Side-chain replacements in a minibinder against Limnobacter holo-ACP synthase

The binder covered a surface of Limnobacter holo-ACP synthase built mainly from β-strands, with helices and loops at its margins. It was a 65-residue minibinder with two helices.

Target sequence: RRHSHNEGKNGDFPSSGLAASLIGPRMLRGVGCDLVSVPRIAKALEQGGARFIARILTPLECAEYERRSAQSQKRGLSFLASRFAVKEAFSKALGTGVGGDFSFQDLSVLNDEKGAPRLVYSDRLNQWVQQHSAVVKISLSDEEDMAMGMVVIDTAINN

Starting binder: MKKTREEEDQELFEKVLAFMIKEMNELFDELGIPDDEKAQKFKEALIKAMKSLIRSVIKYLRENE

The two are predicted to dock like this:
């Protein structure tokens, strides 16, 4: 009946403030993808150094970048390139963004103990996510000297 | 017998596109998005963007070899 809820006939509605799976009808809010050349990221890093890293990575991500770079330059470059790609994809999926100005500093993309992506939001982005009961799924990887990011954002109806 | 540059680029394009489409479908499945007309339109738009992106990156790699 009312597609905002999944209850039977009683019309009971989940309250706001829960994860998106508990709110009525969902809508696909946006999708985005990006693909970057790892060699191009390497050149940009050579030219910009720490400033280039700081434009892409949050402080949380910088710690992980350092750890991966200590393992090898290739691991560090892959981390940097994939975070650039997925953050560009995130910006695209948001459309005009969070109030019109998504920043790469609004999103940290880390890994849990099983290696799956784990997202940490700035206060500003977290507020938007809570307001819209947003569910964000991302994919990132690298293949053939390319790094890719994909983002799918689903929200409760009323954007 | 060696492959031409064009054959190598086409193989790379197809490989990366197939991989990106697979990842897209997995993300849609994880969100439980029904395979309706709206979802298909989003997927079509995303695939078009993927093709453009892959062509752009391949061009960059070849110009900077």
């Amino acid at each position: 009946r009312r597609h905002s809820h999944n209850e039977g006939k009683n019309g009971d509605f989940p309250s706001s403030g829960l994860a998106a799976s508990l709110i009525g009808p969902r809508m696909l809010r946006g999708v985005g993808c990006d693909l970057v050349s790892v060699p191009r990221i390497a050149k940009a890093l050579e030219q910009g150094g720490a400033r280039f890293i700081a434009r892409i990575l949050t402080p949380l991500e910088c710690a992980e970048y350092e750890r991966r770079s200590a393992q090898s330059q290739k691991r560090g470059l892959s981390f940097l390139a994939s975070r650039f790609a997925v953050k560009e994809a995130f910006s695209k999926a948001l459309g005009t963004g969070v109030g019109g100005d998504f920043s790469f500093q609004d999103l940290s993309v880390l890994n849990d103990e099983k290696g799956a992506p784990r997202l940490v939001y700035s206060d500003r982005l977290n507020q938007w996510v809570q307001q819209h009961s947003a569910v964000v799924k991302i994919s990132l990887s690298d293949e053939e000297d390319m790094a890719m990011g994909m983002v799918v954002i689903d929200t409760a109806i009323n954007n | 017998m060696k492959k031409t540059r064009e054959e190598e680029d086409q193989e790379l394009f197809e490989k990366v596109l197939a991989f990106m489409i697979k990842e897209m479908n997995e993300l849609f499945d994880e969100l439980g998005i029904p395979d309706d007309e709206k979802a298909q339109k989003f997927k079509e738009a995303l695939i078009k963007a993927m093709k453009s992106l892959i062509r752009s990156v391949i061009k960059y790699l070849r110009e900077n070899e």

All structures were computed, and each effect came from comparing predicted interfaces, with nothing measured. Every mutant was made from the best design so far, called the baseline, and compared with it. In what follows, replacements are always in the binder, and target residues are identified as such.

Glu30Leu, in the first helix, weakened predicted binding. Neither the starting design nor this mutant could be placed reliably on the target, so the difference was uncertain and no contact could explain it.

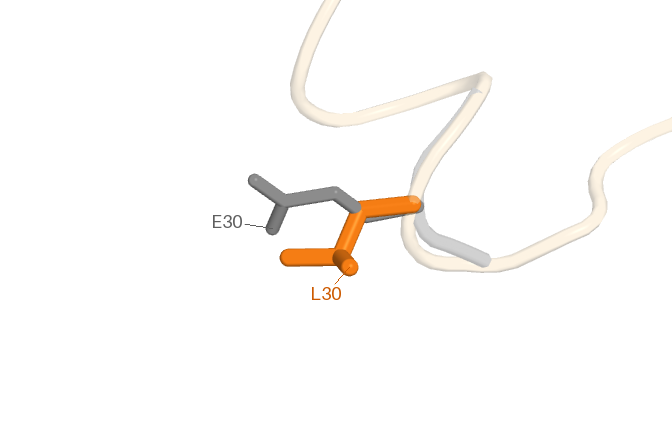
Glu30Leu, with the old binder overlaid on the new pose, the old side chain gray and the new one orange; target residues, blue in the close-ups, are too distant to appear here. Each close-up shows one of several predicted models, with close polar atoms joined by dashes; the text follows the consensus of the predictions, so the two can differ.

Val16Phe and Ala49Leu together left the modelled interaction about the same. They added hydrophobic bulk to each helix, but the binder's placement remained uncertain, and the starting design stayed the baseline.

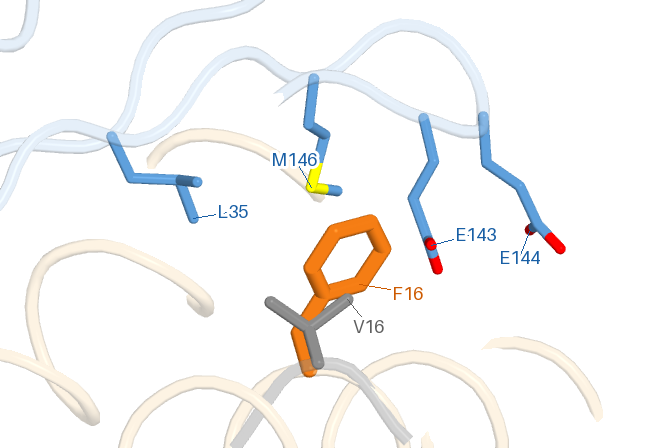
Val16Phe with target Leu35, Glu143, Glu144 and Met146.

Glu8Gln with Leu53Gln was predicted to stabilize the complex and became the baseline. The binder now had a defined position. Gln53, in the second helix, lay against target Cys33 and Asp34 and hydrogen-bonded to the Cys33 backbone, while Gln8 made no consistent contact. A glutamine amide can pair with exposed backbone groups along a strand, which leucine cannot, but the gain could not be assigned to either replacement alone.

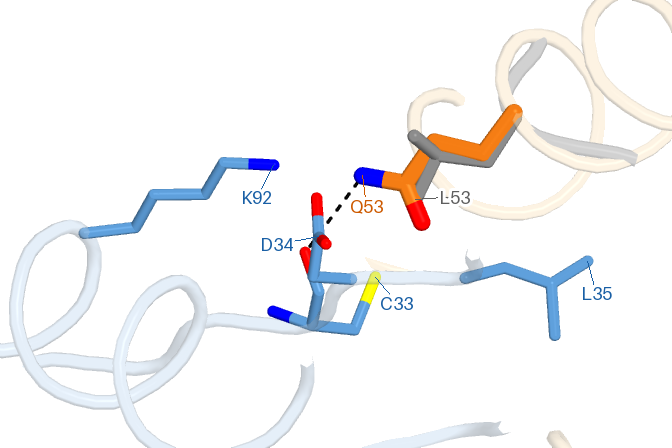
Leu53Gln with target Cys33, Asp34, Leu35 and Lys92.

The modelled interaction grew stronger with Glu23Met and Val57Lys, and both were carried forward. Glu23, in the first helix, had hydrogen-bonded to target Ser139 while lying against target Met148 and Met150. Met23 gave up that bond and rested on all three residues plus target Leu140, probably sparing the cost of holding a charge against nonpolar side chains. Lys57, in the second helix, touched fewer residues than valine had but added a hydrogen bond to the backbone of target Leu35. The two contributions were not separated.

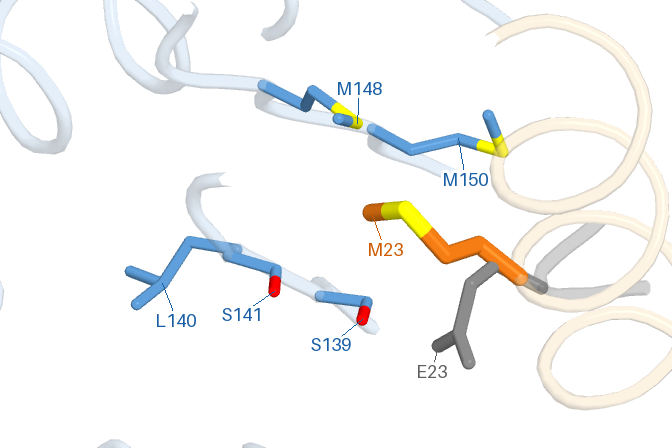
Glu23Met with target Ser139, Leu140, Ser141, Met148 and Met150.

Predicted binding was weaker with Phe28Glu, which was discarded. The aromatic ring, in the first helix, had covered target Leu28, Val31 and Val152, whereas glutamate only grazed target Leu28. The binder moved, and its Ile33 also lost contact with target Leu28. A carboxylate appeared to be a poor match for this aliphatic patch.

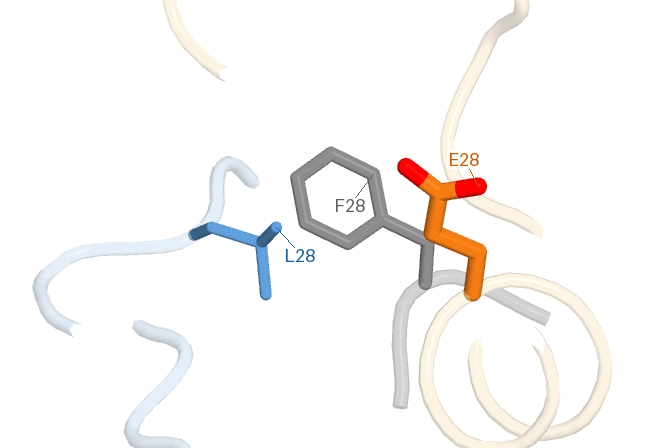
Phe28Glu with target Leu28, the old binder overlaid on the new pose.

Leu12Glu combined with Ile54Val was predicted to destabilize the complex and was not kept. Leu12 had leaned on target Glu144, but Glu12 found no lasting partner, and the salt bridge from binder Lys15 to target Glu144 disappeared. Val54 still touched target Leu35, as isoleucine had. Repulsion between the two glutamates was a plausible cause, although the shorter side chain at position 54 may also have contributed.

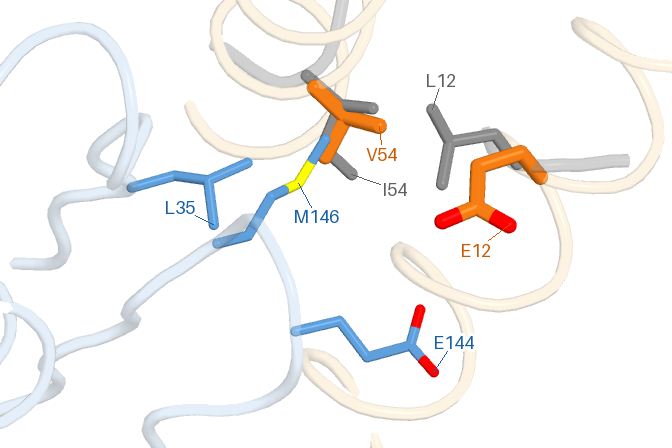
Ile54Val and Leu12Glu with target Leu35, Glu144 and Met146.

Phe42Val strengthened the modelled interaction and entered the baseline. In the second helix, phenylalanine had contacted target Leu28, Gly30 and Val31, and valine kept only Leu28 and Val31. The contacts alone did not explain the gain, though a compact hydrophobic side chain may have fitted this end of the site more easily.

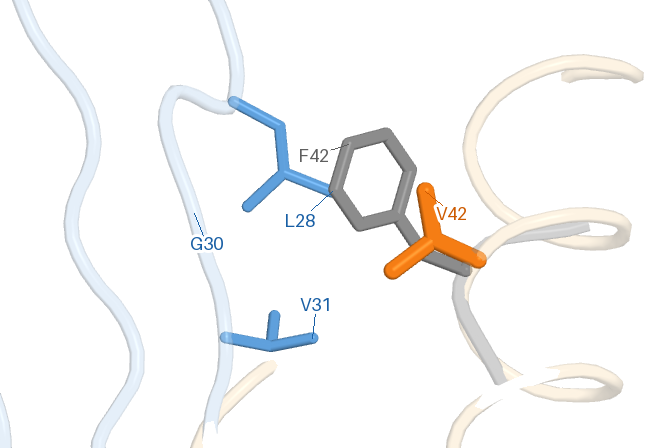
Phe42Val with target Leu28, Gly30 and Val31.

With Leu31Glu, predicted binding weakened, and the baseline stood. Leucine, in the first helix, had lain against target Val135, Lys137 and Val152. Glutamate formed a salt bridge with target Lys137 but left both valines, and the binder shifted, pulling its Met23 away from target Leu140 and Met148. The new ion pair apparently did not repay the lost nonpolar contact.

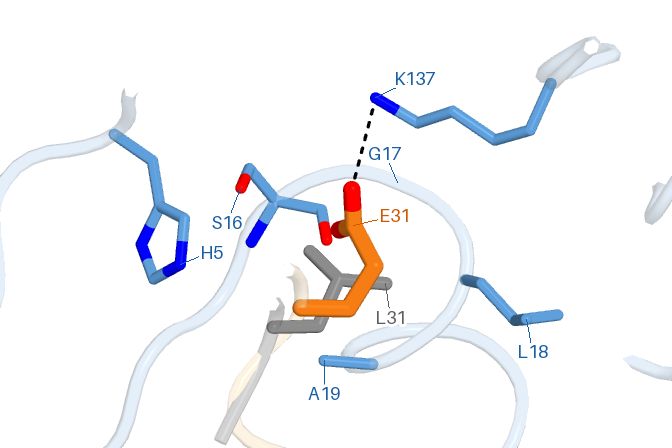
Leu31Glu with target Lys137, His5 and Ser16 to Ala19, the old binder overlaid on the new pose.

Leu31Met made no appreciable difference to predicted binding, so leucine was retained. Methionine preserved the contacts with target Val135, Lys137 and Val152 and also reached target Asp154. Set beside the glutamate result, this suggested that nonpolar character mattered more here than exact shape.

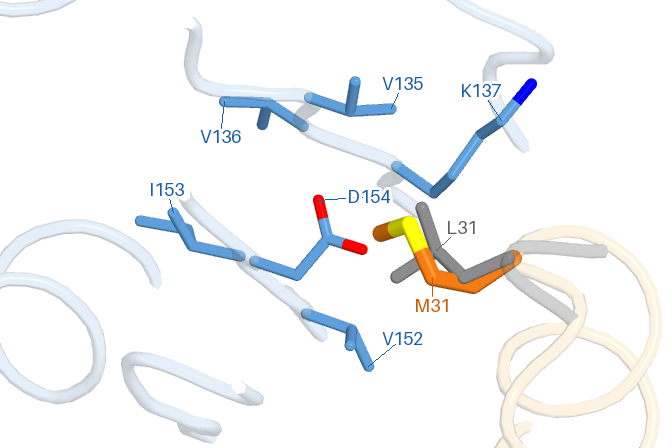
Leu31Met with target Val135, Lys137, Val152 and Asp154.

The modelled interaction became much weaker with Phe28Met and Lys57Arg, and neither was kept. Arg57 reproduced the lysine's contacts, including the hydrogen bond to the backbone of target Leu35. Met28, however, lost target Leu28 and only brushed target Val31 and Val152. This pointed to the missing ring as the likelier cause, implying that hydrophobicity alone did not suffice at position 28, but neither replacement was tested singly.

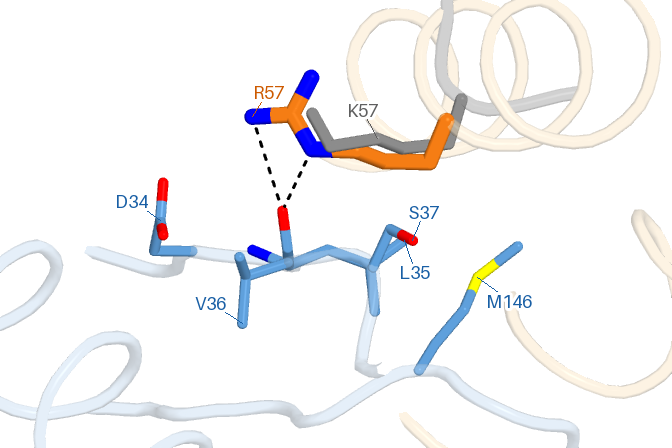
Lys57Arg with target Asp34, Leu35, Val36, Ser37 and Met146.

Phe19Ile, in the first helix, was predicted to stabilize the complex and was carried forward. Phenylalanine had touched target Ser141 and Met148, and isoleucine kept Met148 while exchanging Ser141 for Glu143. Binder Met23, one helical turn away, now reached target Ser141 and Gly149. The smaller side chain may have made room for that methionine to settle against the strands.

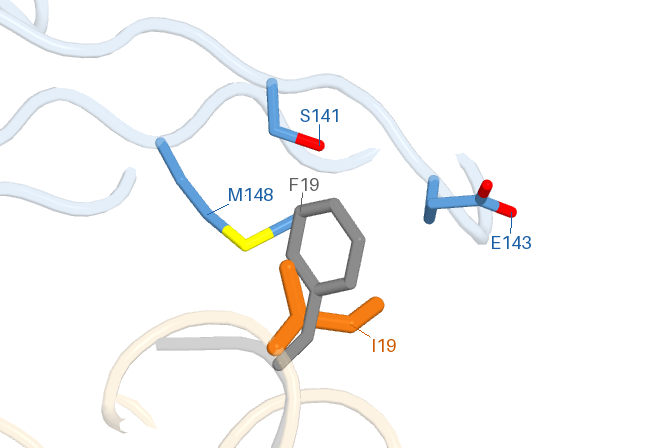
Phe19Ile with target Ser141, Glu143 and Met148.

Gln40Arg left predicted binding essentially unchanged and was not adopted. Neither side chain at this second-helix position engaged the target consistently, so the added charge had no evident partner.

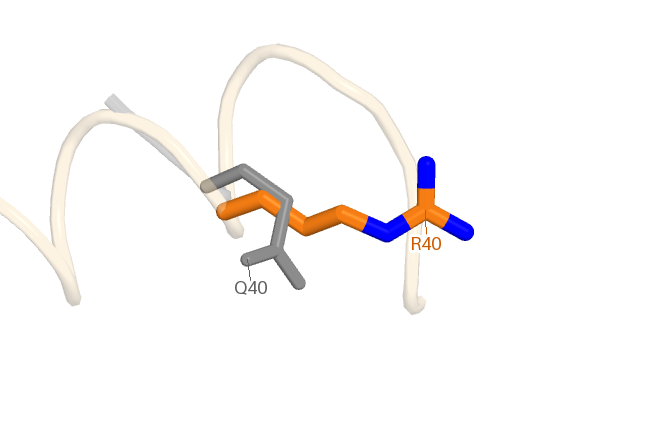
Gln40Arg, with no target residue near enough to be drawn.

Leu27Gln sharply weakened the modelled interaction and was rejected. Leucine, in the first helix, had spanned two target strands, touching Lys137 to Ser139 on one and Met150 to Val152 on the other. Glutamine gained a hydrogen bond to the backbone of target Ile138 but lost target Ser139, Met150 and Val151, and binder Met20 also came away from target Met150. The bond was probably poor compensation for placing a polar amide in the hydrophobic center of the interface.

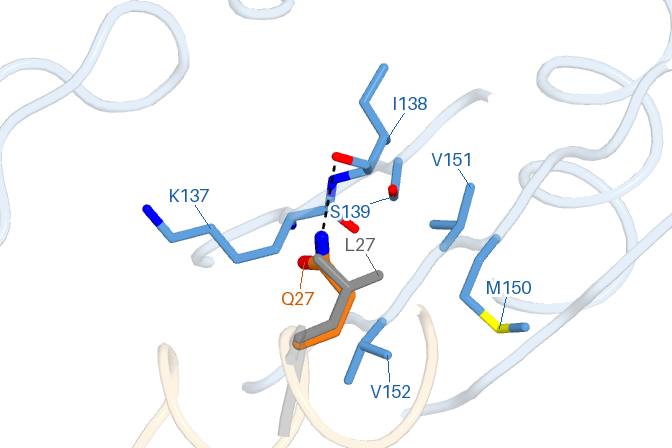
Leu27Gln with target Lys137 to Ser139 and Met150 to Val152.

Reverting two positions with Met23Glu and Gln53Leu gave much weaker predicted binding, and the baseline held. Methionine had covered target Ser139 to Ser141 and Met148 to Met150, while glutamate retained only Ser139, to which it hydrogen-bonded. Leu53 lay along target Cys33 to Leu35 without the glutamine's backbone hydrogen bonds, and binder Lys57 lost its own bond to target Leu35. This mutant alone could not show which loss mattered more.

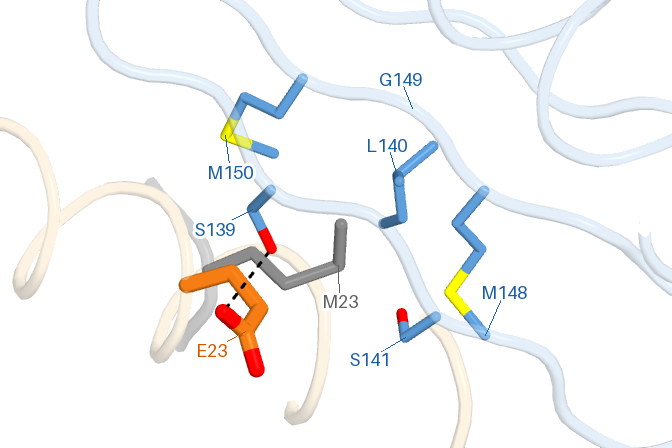
Met23Glu with target Ser139 to Ser141 and Met148 to Met150.

Gln53Leu on its own had little effect on the modelled interaction, and glutamine stayed. The hydrogen bonds from binder positions 53 and 57 again vanished, but leucine's contact with target Cys33, Asp34 and Leu35 seemed to compensate. Those bonds were therefore dispensable in this background, and the preceding large loss was attributable mainly to Met23Glu.

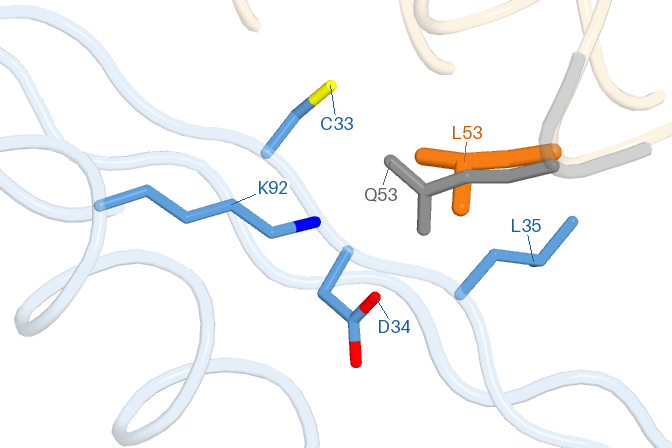
Gln53Leu with target Cys33, Asp34, Leu35 and Lys92.

Met23Glu paired with Leu46Tyr was predicted to destabilize the complex severely and was discarded. Glu23 hydrogen-bonded to target His3, His5 and Ser139 but again abandoned the target's methionines. Leu46, in the second helix, had rested on target Val31 to Cys33 and Met150, whereas tyrosine kept only Val31 and bonded to its backbone. Both replacements traded broad packing for polar contacts, and the tyrosine's share of the loss was unresolved.

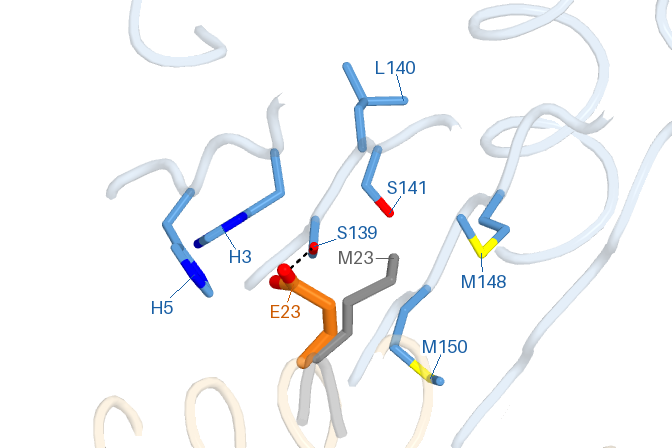
Met23Glu with target His3, His5, Ser139, Met148 and Met150.

Predicted binding fell steeply with Gln53His and Lys57Leu, leaving the baseline in place. His53 touched target Leu35 and hydrogen-bonded to target Lys92 instead of the strand backbone. Leu57 contacted target Leu35 to Ser37 and Met146 but could offer no side-chain hydrogen bond. Since the same backbone bonds had been lost harmlessly with Gln53Leu, their absence was an incomplete explanation. Histidine's fit or the loss of lysine's charge may have mattered.

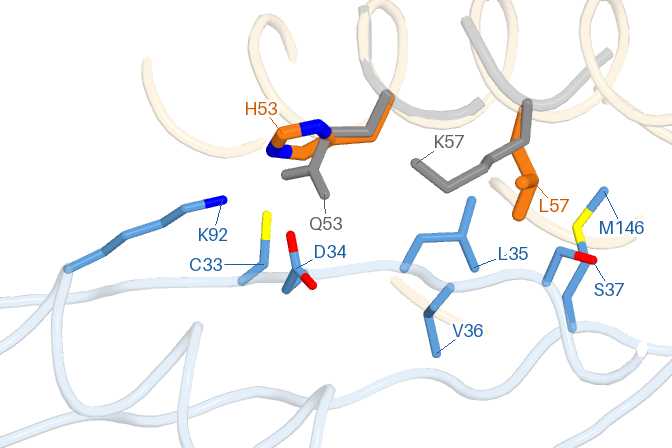
Lys57Leu and Gln53His with target Cys33 to Ser37, Lys92 and Met146.

Met23Leu with Phe28His made the modelled interaction far weaker, and neither was retained. The binder adopted a different arrangement, with Leu23 displaced toward target Lys137, Ile138 and Val152 and His28 making no persistent contact. A more polar ring at position 28 may have failed to hold the aliphatic patch, though the branched leucine could also have contributed.

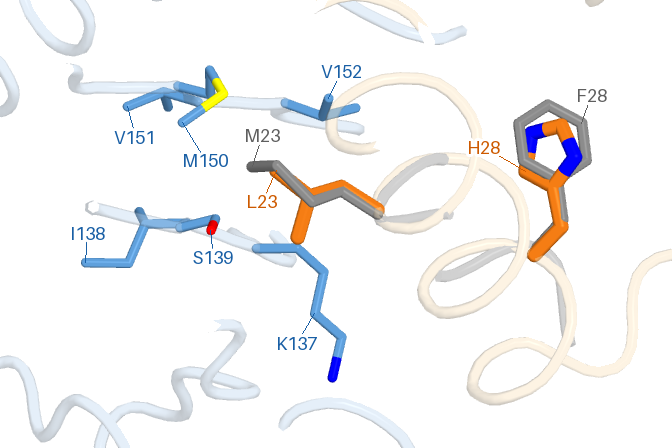
Met23Leu and Phe28His with target Lys137 to Ser139 and Met150 to Val152, the old binder overlaid on the new pose.

Leu31Phe together with Leu46Ala weakened predicted binding and was not kept. Phe31 made the same contacts as the tolerated methionine, with target Val135, Lys137, Val152 and Asp154. Ala46 lost target Gly32 and Met150 and scarcely reached target Val31 and Cys33. The shortened side chain was the more likely cause, although it was not isolated.

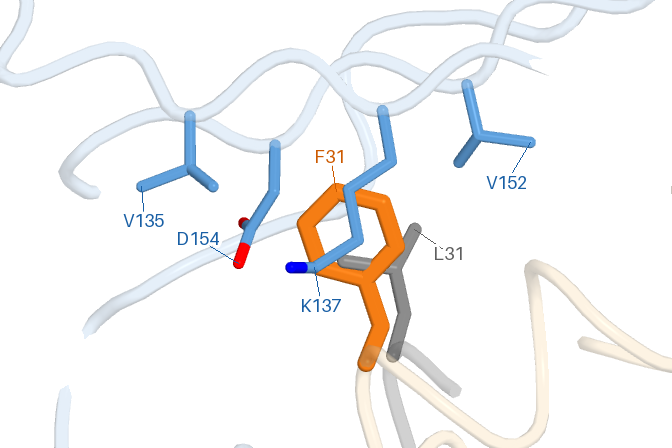
Leu31Phe with target Val135, Lys137, Val152 and Asp154.

The best design overall was thus the baseline established by Phe19Ile, which also carried Glu8Gln, Glu23Met, Phe42Val, Leu53Gln and Val57Lys. Its interface was predicted with confidence, and its computed binding was far stronger than that of the starting design.

Final binder: MKKTREEQDQELFEKVLAIMIKMMNELFDELGIPDDEKAQKVKEALIKAMKSQIRSKIKYLRENE

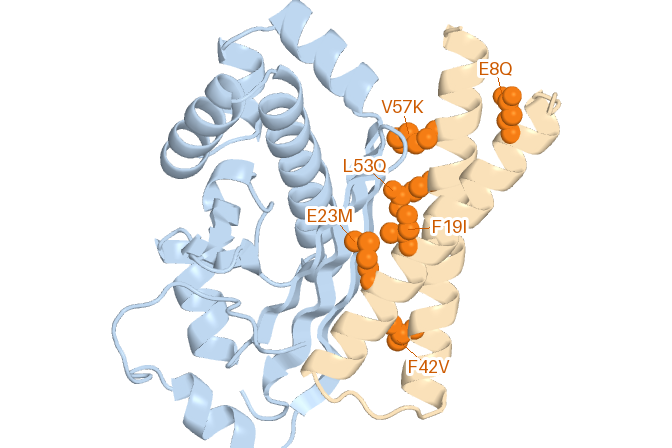
The final complex, with the target pale blue, the binder pale orange and the side chains that differ from the start shown as orange spheres.

The predictions favored continuous hydrophobic cover of the target's strands, centered on target Met148, Met150 and Val152. Binder Met23 and Leu27 carried that center, supported by Met20, Met24, Leu46 and Met50. Beside it, the models preferred phenylalanine at binder position 28, over target Leu28, Val31 and Val152, and accepted leucine or methionine at position 31. At binder positions 19 and 42, compact branched side chains did better than phenylalanine.

The margins accommodated polar groups. Binder Lys15 paired with target Glu143 and Glu144, and binder Gln53 and Lys57 bonded to the target backbone at Cys33 and Leu35, although leucine served about as well at position 53. The predictions argued against charged or polar side chains at binder positions 23, 27, 28 and 31, even when these gained a hydrogen bond or salt bridge. More tentatively, they disfavored an acidic residue near target Glu144 and either alanine or tyrosine in place of binder Leu46.